Student: What is the target, and where is the site?

Tutor: It is the oxoglutarate dehydrogenase inhibitor from Actinomycetota, and the site is formed mostly by loops. The structures and outcomes here are all computed, with no measurements behind them.

Student: The target sequence is: MSDNSAASDVQVETTSVFRADLLKEMESGANATPATGSDVTPPSGSGMLVVKRGPNAGARFLLDRETITAGRHPESDIFLDDVTVSRRHAEFRLQDGSFEVVDVGSLNGTYVNREPRNSEVLSSGDEVQIGKFRLVFIEGSKS

The starting design, a helical minibinder of 80 residues, is: SRKERIVRKLMKSPRKRRRFVRRYKRHMRKNGLGKYDEEVANKVAKGESKSEEELENLLYDMLDNFSEEELEEILEEVEQ

Co-folded model of the target and the binder:
């Protein structure tokens, strides 16, 4: 019987949606954010993370709220689907125009420029490693 | 879920939690998954965390490294 579709809405859709090629197509279509692309700086007061290495290389995440969650939990704002990433791994926090990455109790730690950090204020070009993912932080224009 | 039942038992029993962490360490070494923070695993075994929620989350993160079959074995052990 195929009436299980409603009960299985969690697993199939999540895994299919997060393939790297789907993310690239979303970027080229100006999909979720018009501030896509590395040739466009994020809006003033915002930041961006670009996946440099790991699954979903090339994906971009806009940092436009006071707190942006990163982890393997499907409801994370930045969903990093690999077992090297804790369900609740890190948060990117905006405070007084600066972004800070904060490790929120991860099993494997959070690294900034290859050094383990509990927290760190980010500068443009900093690399943040969360599990197998290496992300580059790009700061929006201050003016 | 099996992970929820395991976590509830491990939160209540330091002895079972220490035994589980030893199993976790063995599992990670044996399967080449050895990139884990041994100091964090030791704190979990001792129940040393910033909060009960953080301890629970670390236990879930550890359990995510086991197959469903292995989780059944762990559940049987913690439930006796």
């Amino acid at each position: 019987m195929s009436d299980n579709s409603a009960a299985s809405d969690v697993q199939v859709e999540t895994t299919s949606v997060f393939r790297a090629d789907l993310l690239k197509e979303m970027e080229s279509g100006a999909n979720a954010t018009p501030a896509t692309g590395s040739d466009v700086t994020p809006p003033s007061g915002s930041g961006m993370l670009v996946v440099k290495r790991g699954p979903n290389a090339g994906a971009r995440f806009l940092l436009d709220r006071e707190t942006i969650t990163a982890g393997r939990h499907p409801e994370s704002d930045i969903f990093l689907d690999d077992v090297t990433v804790s369900r609740r791994h890190a948060e990117f926090r905006l405070q007084d125009g600066s972004f800070e990455v904060v490790d929120v109790g991860s099993l494997n730690g959070t690294y900034v420029n290859r050094e383990p950090r509990n927290s760190e204020v980010l500068s443009s070009g900093d690399e943040v490693q969360i599990g197998k993912f290496r992300l580059v932080f790009i700061e929006g224009s201050k003016s | 879920s099996r992970k929820e039942r395991i976590v509830r038992k491990l939160m209540k029993s330091p002895r079972k939690r220490r035994r589980f962490v030893r199993r976790y360490k063995r599992h990670m070494r044996k399967n080449g998954l050895g990139k884990y923070d041994e100091e964090v695993a030791n704190k979990v075994a001792k129940g040393e965390s910033k909060s009960e929620e953080e301890l629970e989350n670390l236990l879930y993160d550890m359990l995510d490294n086991f197959s469903e079959e292995e989780l059944e074995e762990i559940l049987e052990e913690v439930e006796q």

Would you expect Y to W at position 24, in the binder's second helix, to help it engage the target?

Tutor: The starting design has no reliable placement on the target, so Y24 has no assignable partners. The substitution should hinder engagement. The placement stays uncertain, and contacts cannot say why.

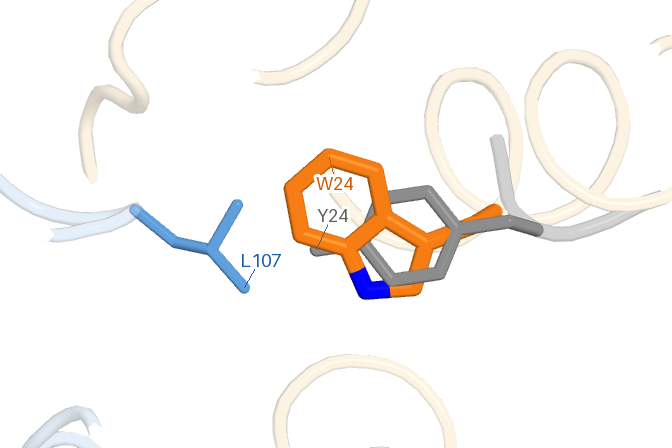
Y to W at position 24, with the old side chain gray, the new one orange and target L107 blue. Each close-up shows one of several predicted models, with close polar atoms joined by dashes; the text goes by what most predictions agree on, which may be fewer bonds.

Student: After D to S at position 61, in the fourth helix, how well does it bind?

Tutor: D61 has no dependable contacts in the start, and predicted binding is weaker with serine. A negative charge is gone, and no clear pose emerges.

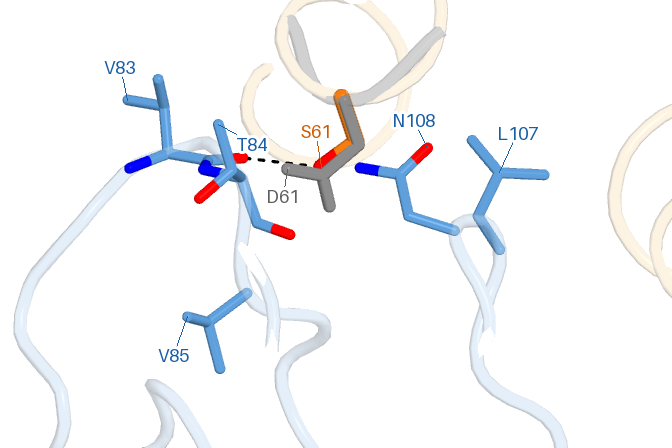
D to S at position 61, with the old binder overlaid on the new pose near target V83, T84, V85, L107 and N108.

Student: What would you expect from D to I at position 61?

Tutor: Against that same unplaced aspartate, expect weaker binding. A branched hydrophobic side chain also leaves the pose unresolved.

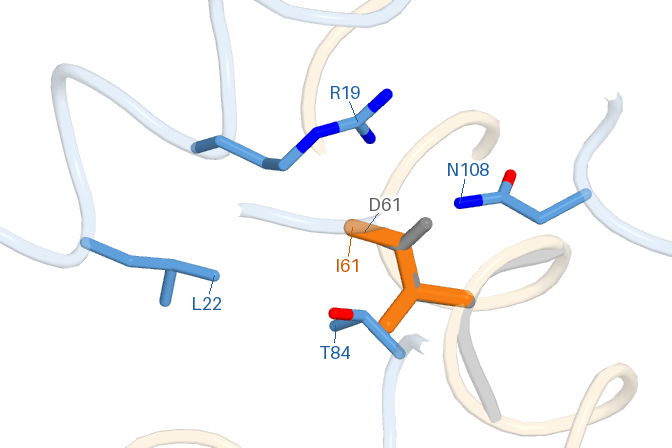
D to I at position 61, with the old binder overlaid on the new pose near target R19, L22, T84 and N108.

Student: Does E to D at position 54, also in the fourth helix, hurt or help?

Tutor: E54's partners are unknown, and the substitution is predicted to hurt. It keeps the charge on a shorter side chain, but there is no trustworthy interface to explain the loss.

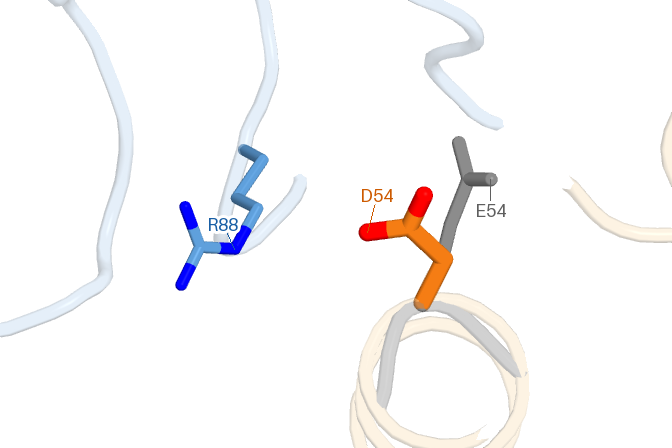
E to D at position 54, with the old binder overlaid on the new pose near target R88.

Student: Is Y to D at position 24 worth pursuing?

Tutor: Y24 still has no defined contacts, and this design is computed to bind worse, again without a settled pose. Since tryptophan also loses, tyrosine may suit the binder's own fold.

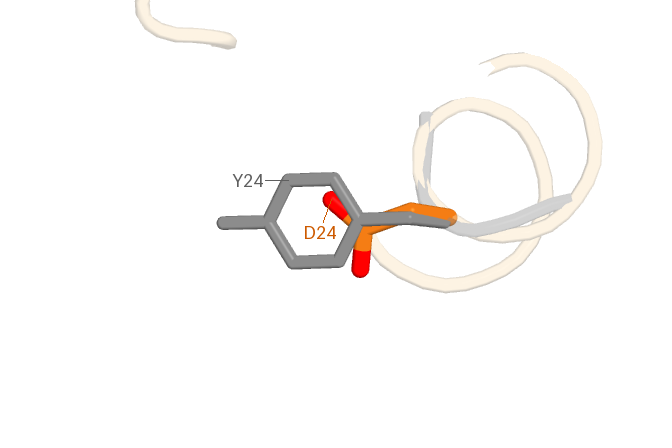
Y to D at position 24, with the old binder overlaid on the new pose and no target residue close enough to draw.

Student: Would you expect E to I at position 38, together with I to L at position 74, to help?

Tutor: These sit in the third and fifth helices, with no known target partners. The pair should hinder engagement. The pose remains doubtful, and neither substitution can be blamed alone.

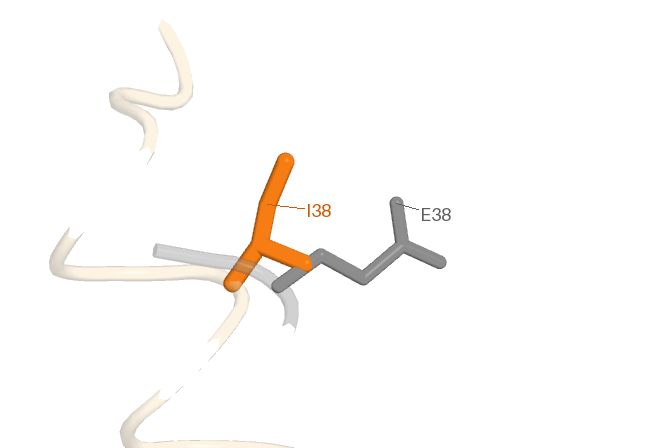
E to I at position 38, with the old binder overlaid on the new pose and no target residue within drawing range.

Student: How well does it bind after D to G at position 37, in the third helix?

Tutor: D37 has no contacts to go on. Predicted binding is better, so this becomes the running best. The binder now has a credible pose, with G37 grazing target L107 and N108. Aspartate's size or charge may have kept this helix from approaching that loop.

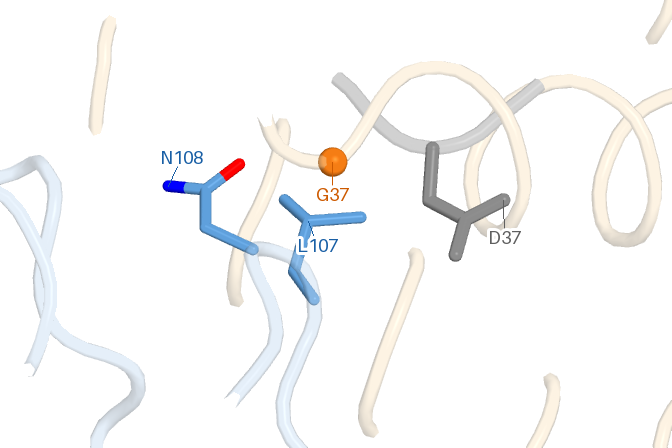
D to G at position 37, beside target L107 and N108.

Student: What would you expect from N to E at position 65, in the fourth helix?

Tutor: N65 rests against target V83. Expect much weaker binding. The pose becomes uncertain, perhaps because a longer, charged side chain sits poorly against a hydrophobic valine.

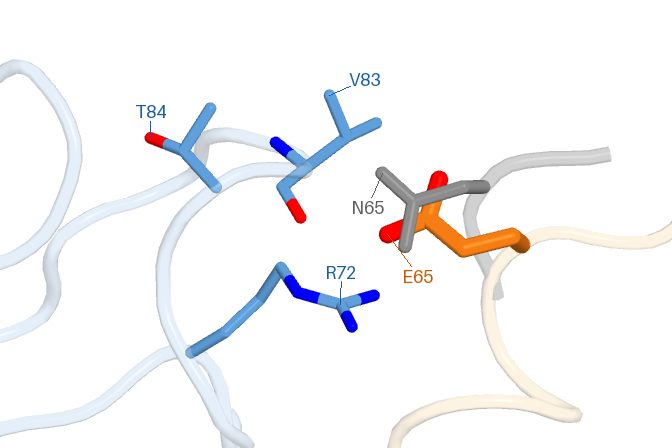
N to E at position 65, beside target R72, V83 and T84.

Student: Does D to P at position 61 hurt or help?

Tutor: In the running best, D61 hydrogen-bonds to target S86 and the backbone of R87, and lies against S86 and L107. Proline is predicted to hurt badly, and no reliable pose survives. Its side chain cannot make those bonds, and it probably distorts the helix too.

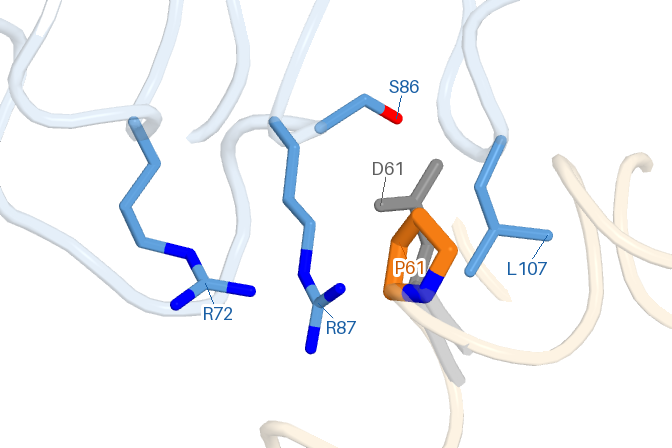
D to P at position 61, with the variant overlaid on the earlier pose beside target R72, S86, R87 and L107.

Student: Is V to I at position 40, in the third helix, worth pursuing?

Tutor: V40 sits against target L107, and isoleucine is modelled to bind worse, so no. The placement turns doubtful. That hydrophobic contact may have no room for an extra carbon.

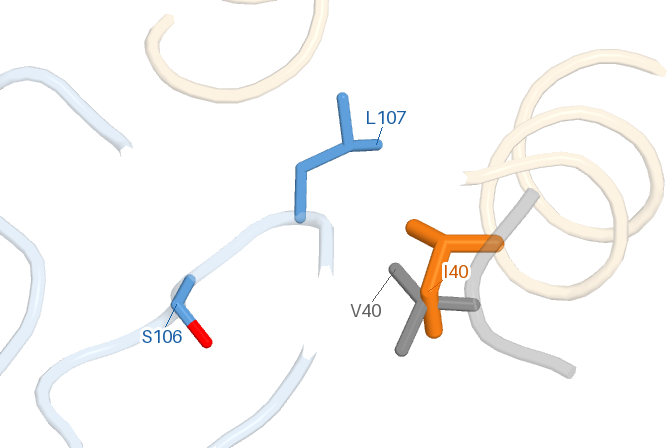
V to I at position 40, beside target S106 and L107.

Student: Would you expect G to N at position 37, with D to Q at position 61, to help?

Tutor: G37 brushes target L107 and N108, while D61 bonds to target S86 and R87. The pair should greatly hinder engagement, and the pose is no longer dependable. Added bulk at 37 or a longer, neutral side chain at 61 could each be responsible.

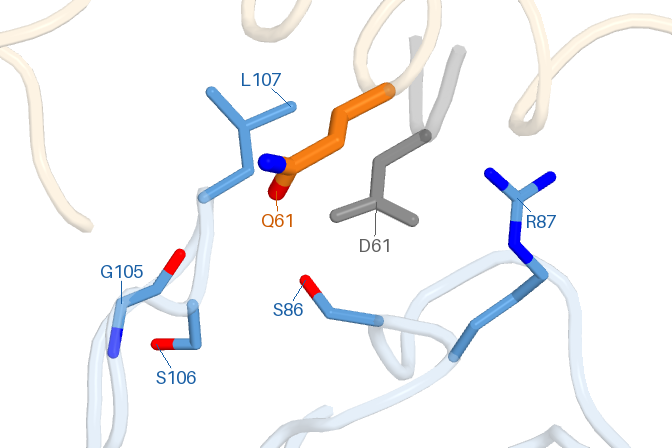
D to Q at position 61, beside target S86, R87, G105, S106 and L107.

Student: After G to A at position 37 and E to R at position 54, how well does it bind?

Tutor: G37 has those light contacts, and E54 just reaches target G105. Predicted binding is far better, and both substitutions pass into the running best. A37 still grazes target L107 and N108, and R54 skims V104 and G105, which hardly explains so large a gain. Alanine may steady the helix, or losing glutamate may help near target D103, but the effects cannot be separated.

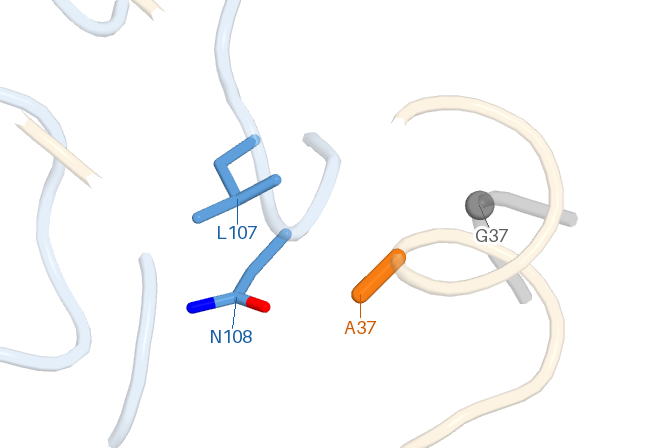
G to A at position 37, beside target L107 and N108.

Student: What would you expect from Y to S at position 36 with D to W at position 64?

Tutor: Y36, in the third helix, lies across target L107, N108, G109 and P116. D64, in the fourth, forms salt bridges with target R72 and R87. Expect far weaker binding, with no clear pose. Serine lacks the broad ring and tryptophan lacks the charge, so either loss could matter.

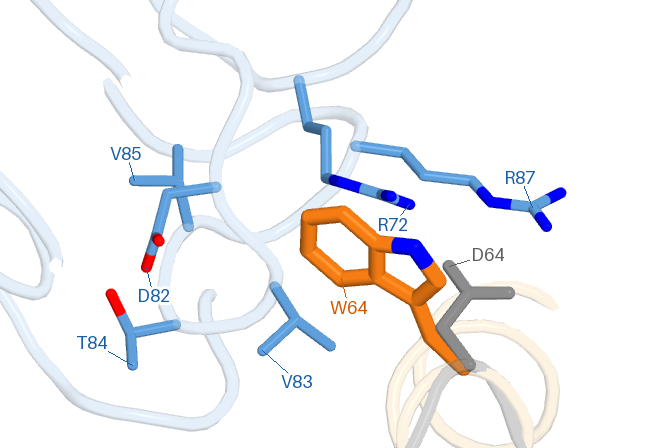
D to W at position 64, with the variant overlaid on the earlier pose beside target residues including R72, V83 and R87.

Student: Does R to Q at position 54 hurt or help?

Tutor: R54 only skims target V104 and G105. The substitution is predicted to help, and this design becomes the running best. Q54 keeps just a faint touch on V104, so contacts do not explain the gain. A neutral side chain may be more comfortable near an arginine-rich site.

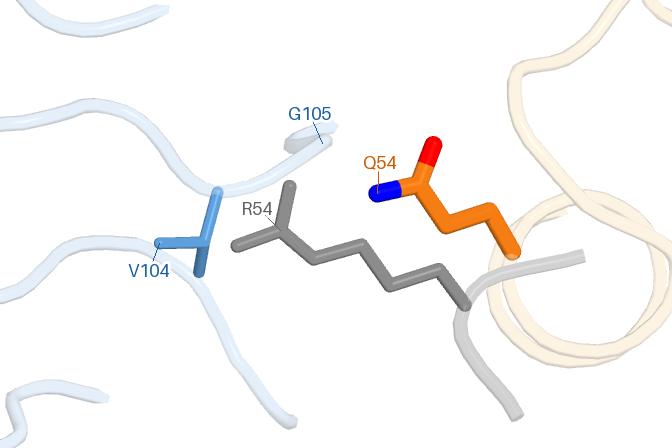
R to Q at position 54, beside target V104 and G105.

Student: Is D to N at position 61 worth pursuing?

Tutor: D61 now has a salt bridge to target R72, alongside its contacts with S86, R87 and L107. Asparagine is computed to bind far worse, so no. The pose becomes unreliable although the side chain is nearly the same size, which suggests that the carboxylate itself matters.

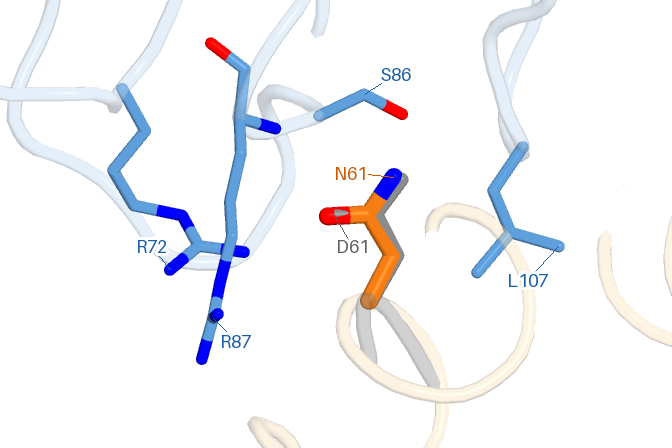
D to N at position 61, with the variant overlaid on the earlier pose beside target R72, S86, R87 and L107.

Student: Would you expect M to V at position 28, with A to I at position 37, to help?

Tutor: M28, in the second helix, has no lasting target contact, and A37 lightly meets target L107 and N108. The pair should hinder engagement severely. V28 also lacks a steady partner, I37 presses on target N108, and binder Y36 loses target P116. Isoleucine may push its neighbour out of place, though an effect of V28 on the fold is also possible.

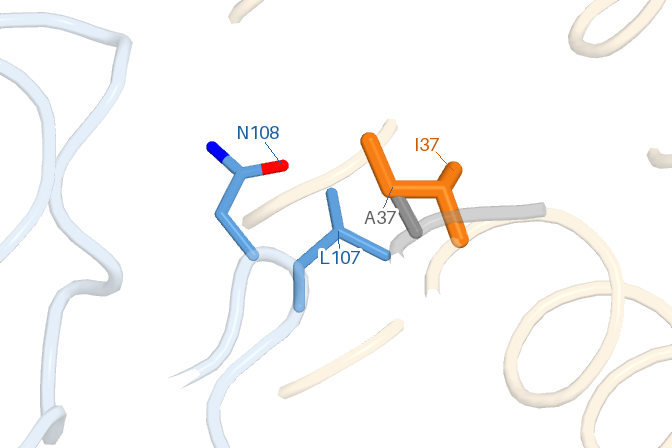
A to I at position 37, beside target L107 and N108.

Student: Which design is best overall?

Tutor: The one that differs from the start by D to A at position 37 and E to Q at position 54. It is predicted to bind far better than the start, with a confidently modelled interface. Its sequence is: SRKERIVRKLMKSPRKRRRFVRRYKRHMRKNGLGKYAEEVANKVAKGESKSEEQLENLLYDMLDNFSEEELEEILEEVEQ

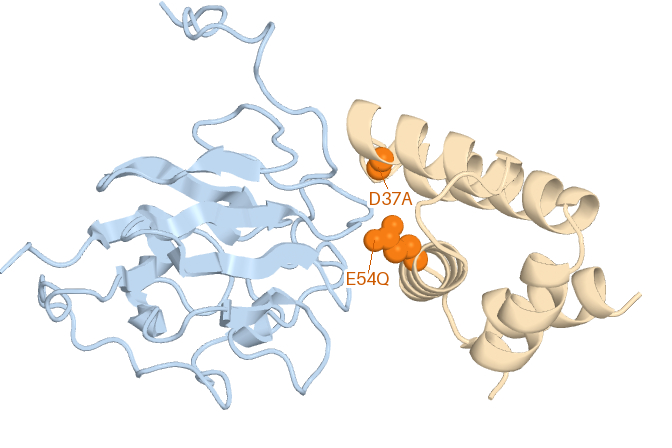
The whole final complex, with the target pale blue, the binder pale orange and the changed side chains, A37 and Q54, as orange spheres.

Student: What does this target want from a binder?

Tutor: The predictions favor hydrophobic packing around target L107, supplied by binder Y36, V40, L58 and M62, with Y36's ring extending to target P116. They also favor acidic side chains facing the target's arginines. Binder D61 engages R72, S86 and the backbone of R87, while binder D64 pairs with both arginines and binder Y60 lies against R87. The case for L58, Y60 and M62 rests on modelled contacts alone.

At the binder's edges, they favor a small residue at 37 and neutral glutamine over arginine at 54. They argue against replacing D61, enlarging V40 to isoleucine or putting glutamate at 65. With less certainty about which substitution is responsible, they also argue against bulk at 37 and against giving up Y36 and D64.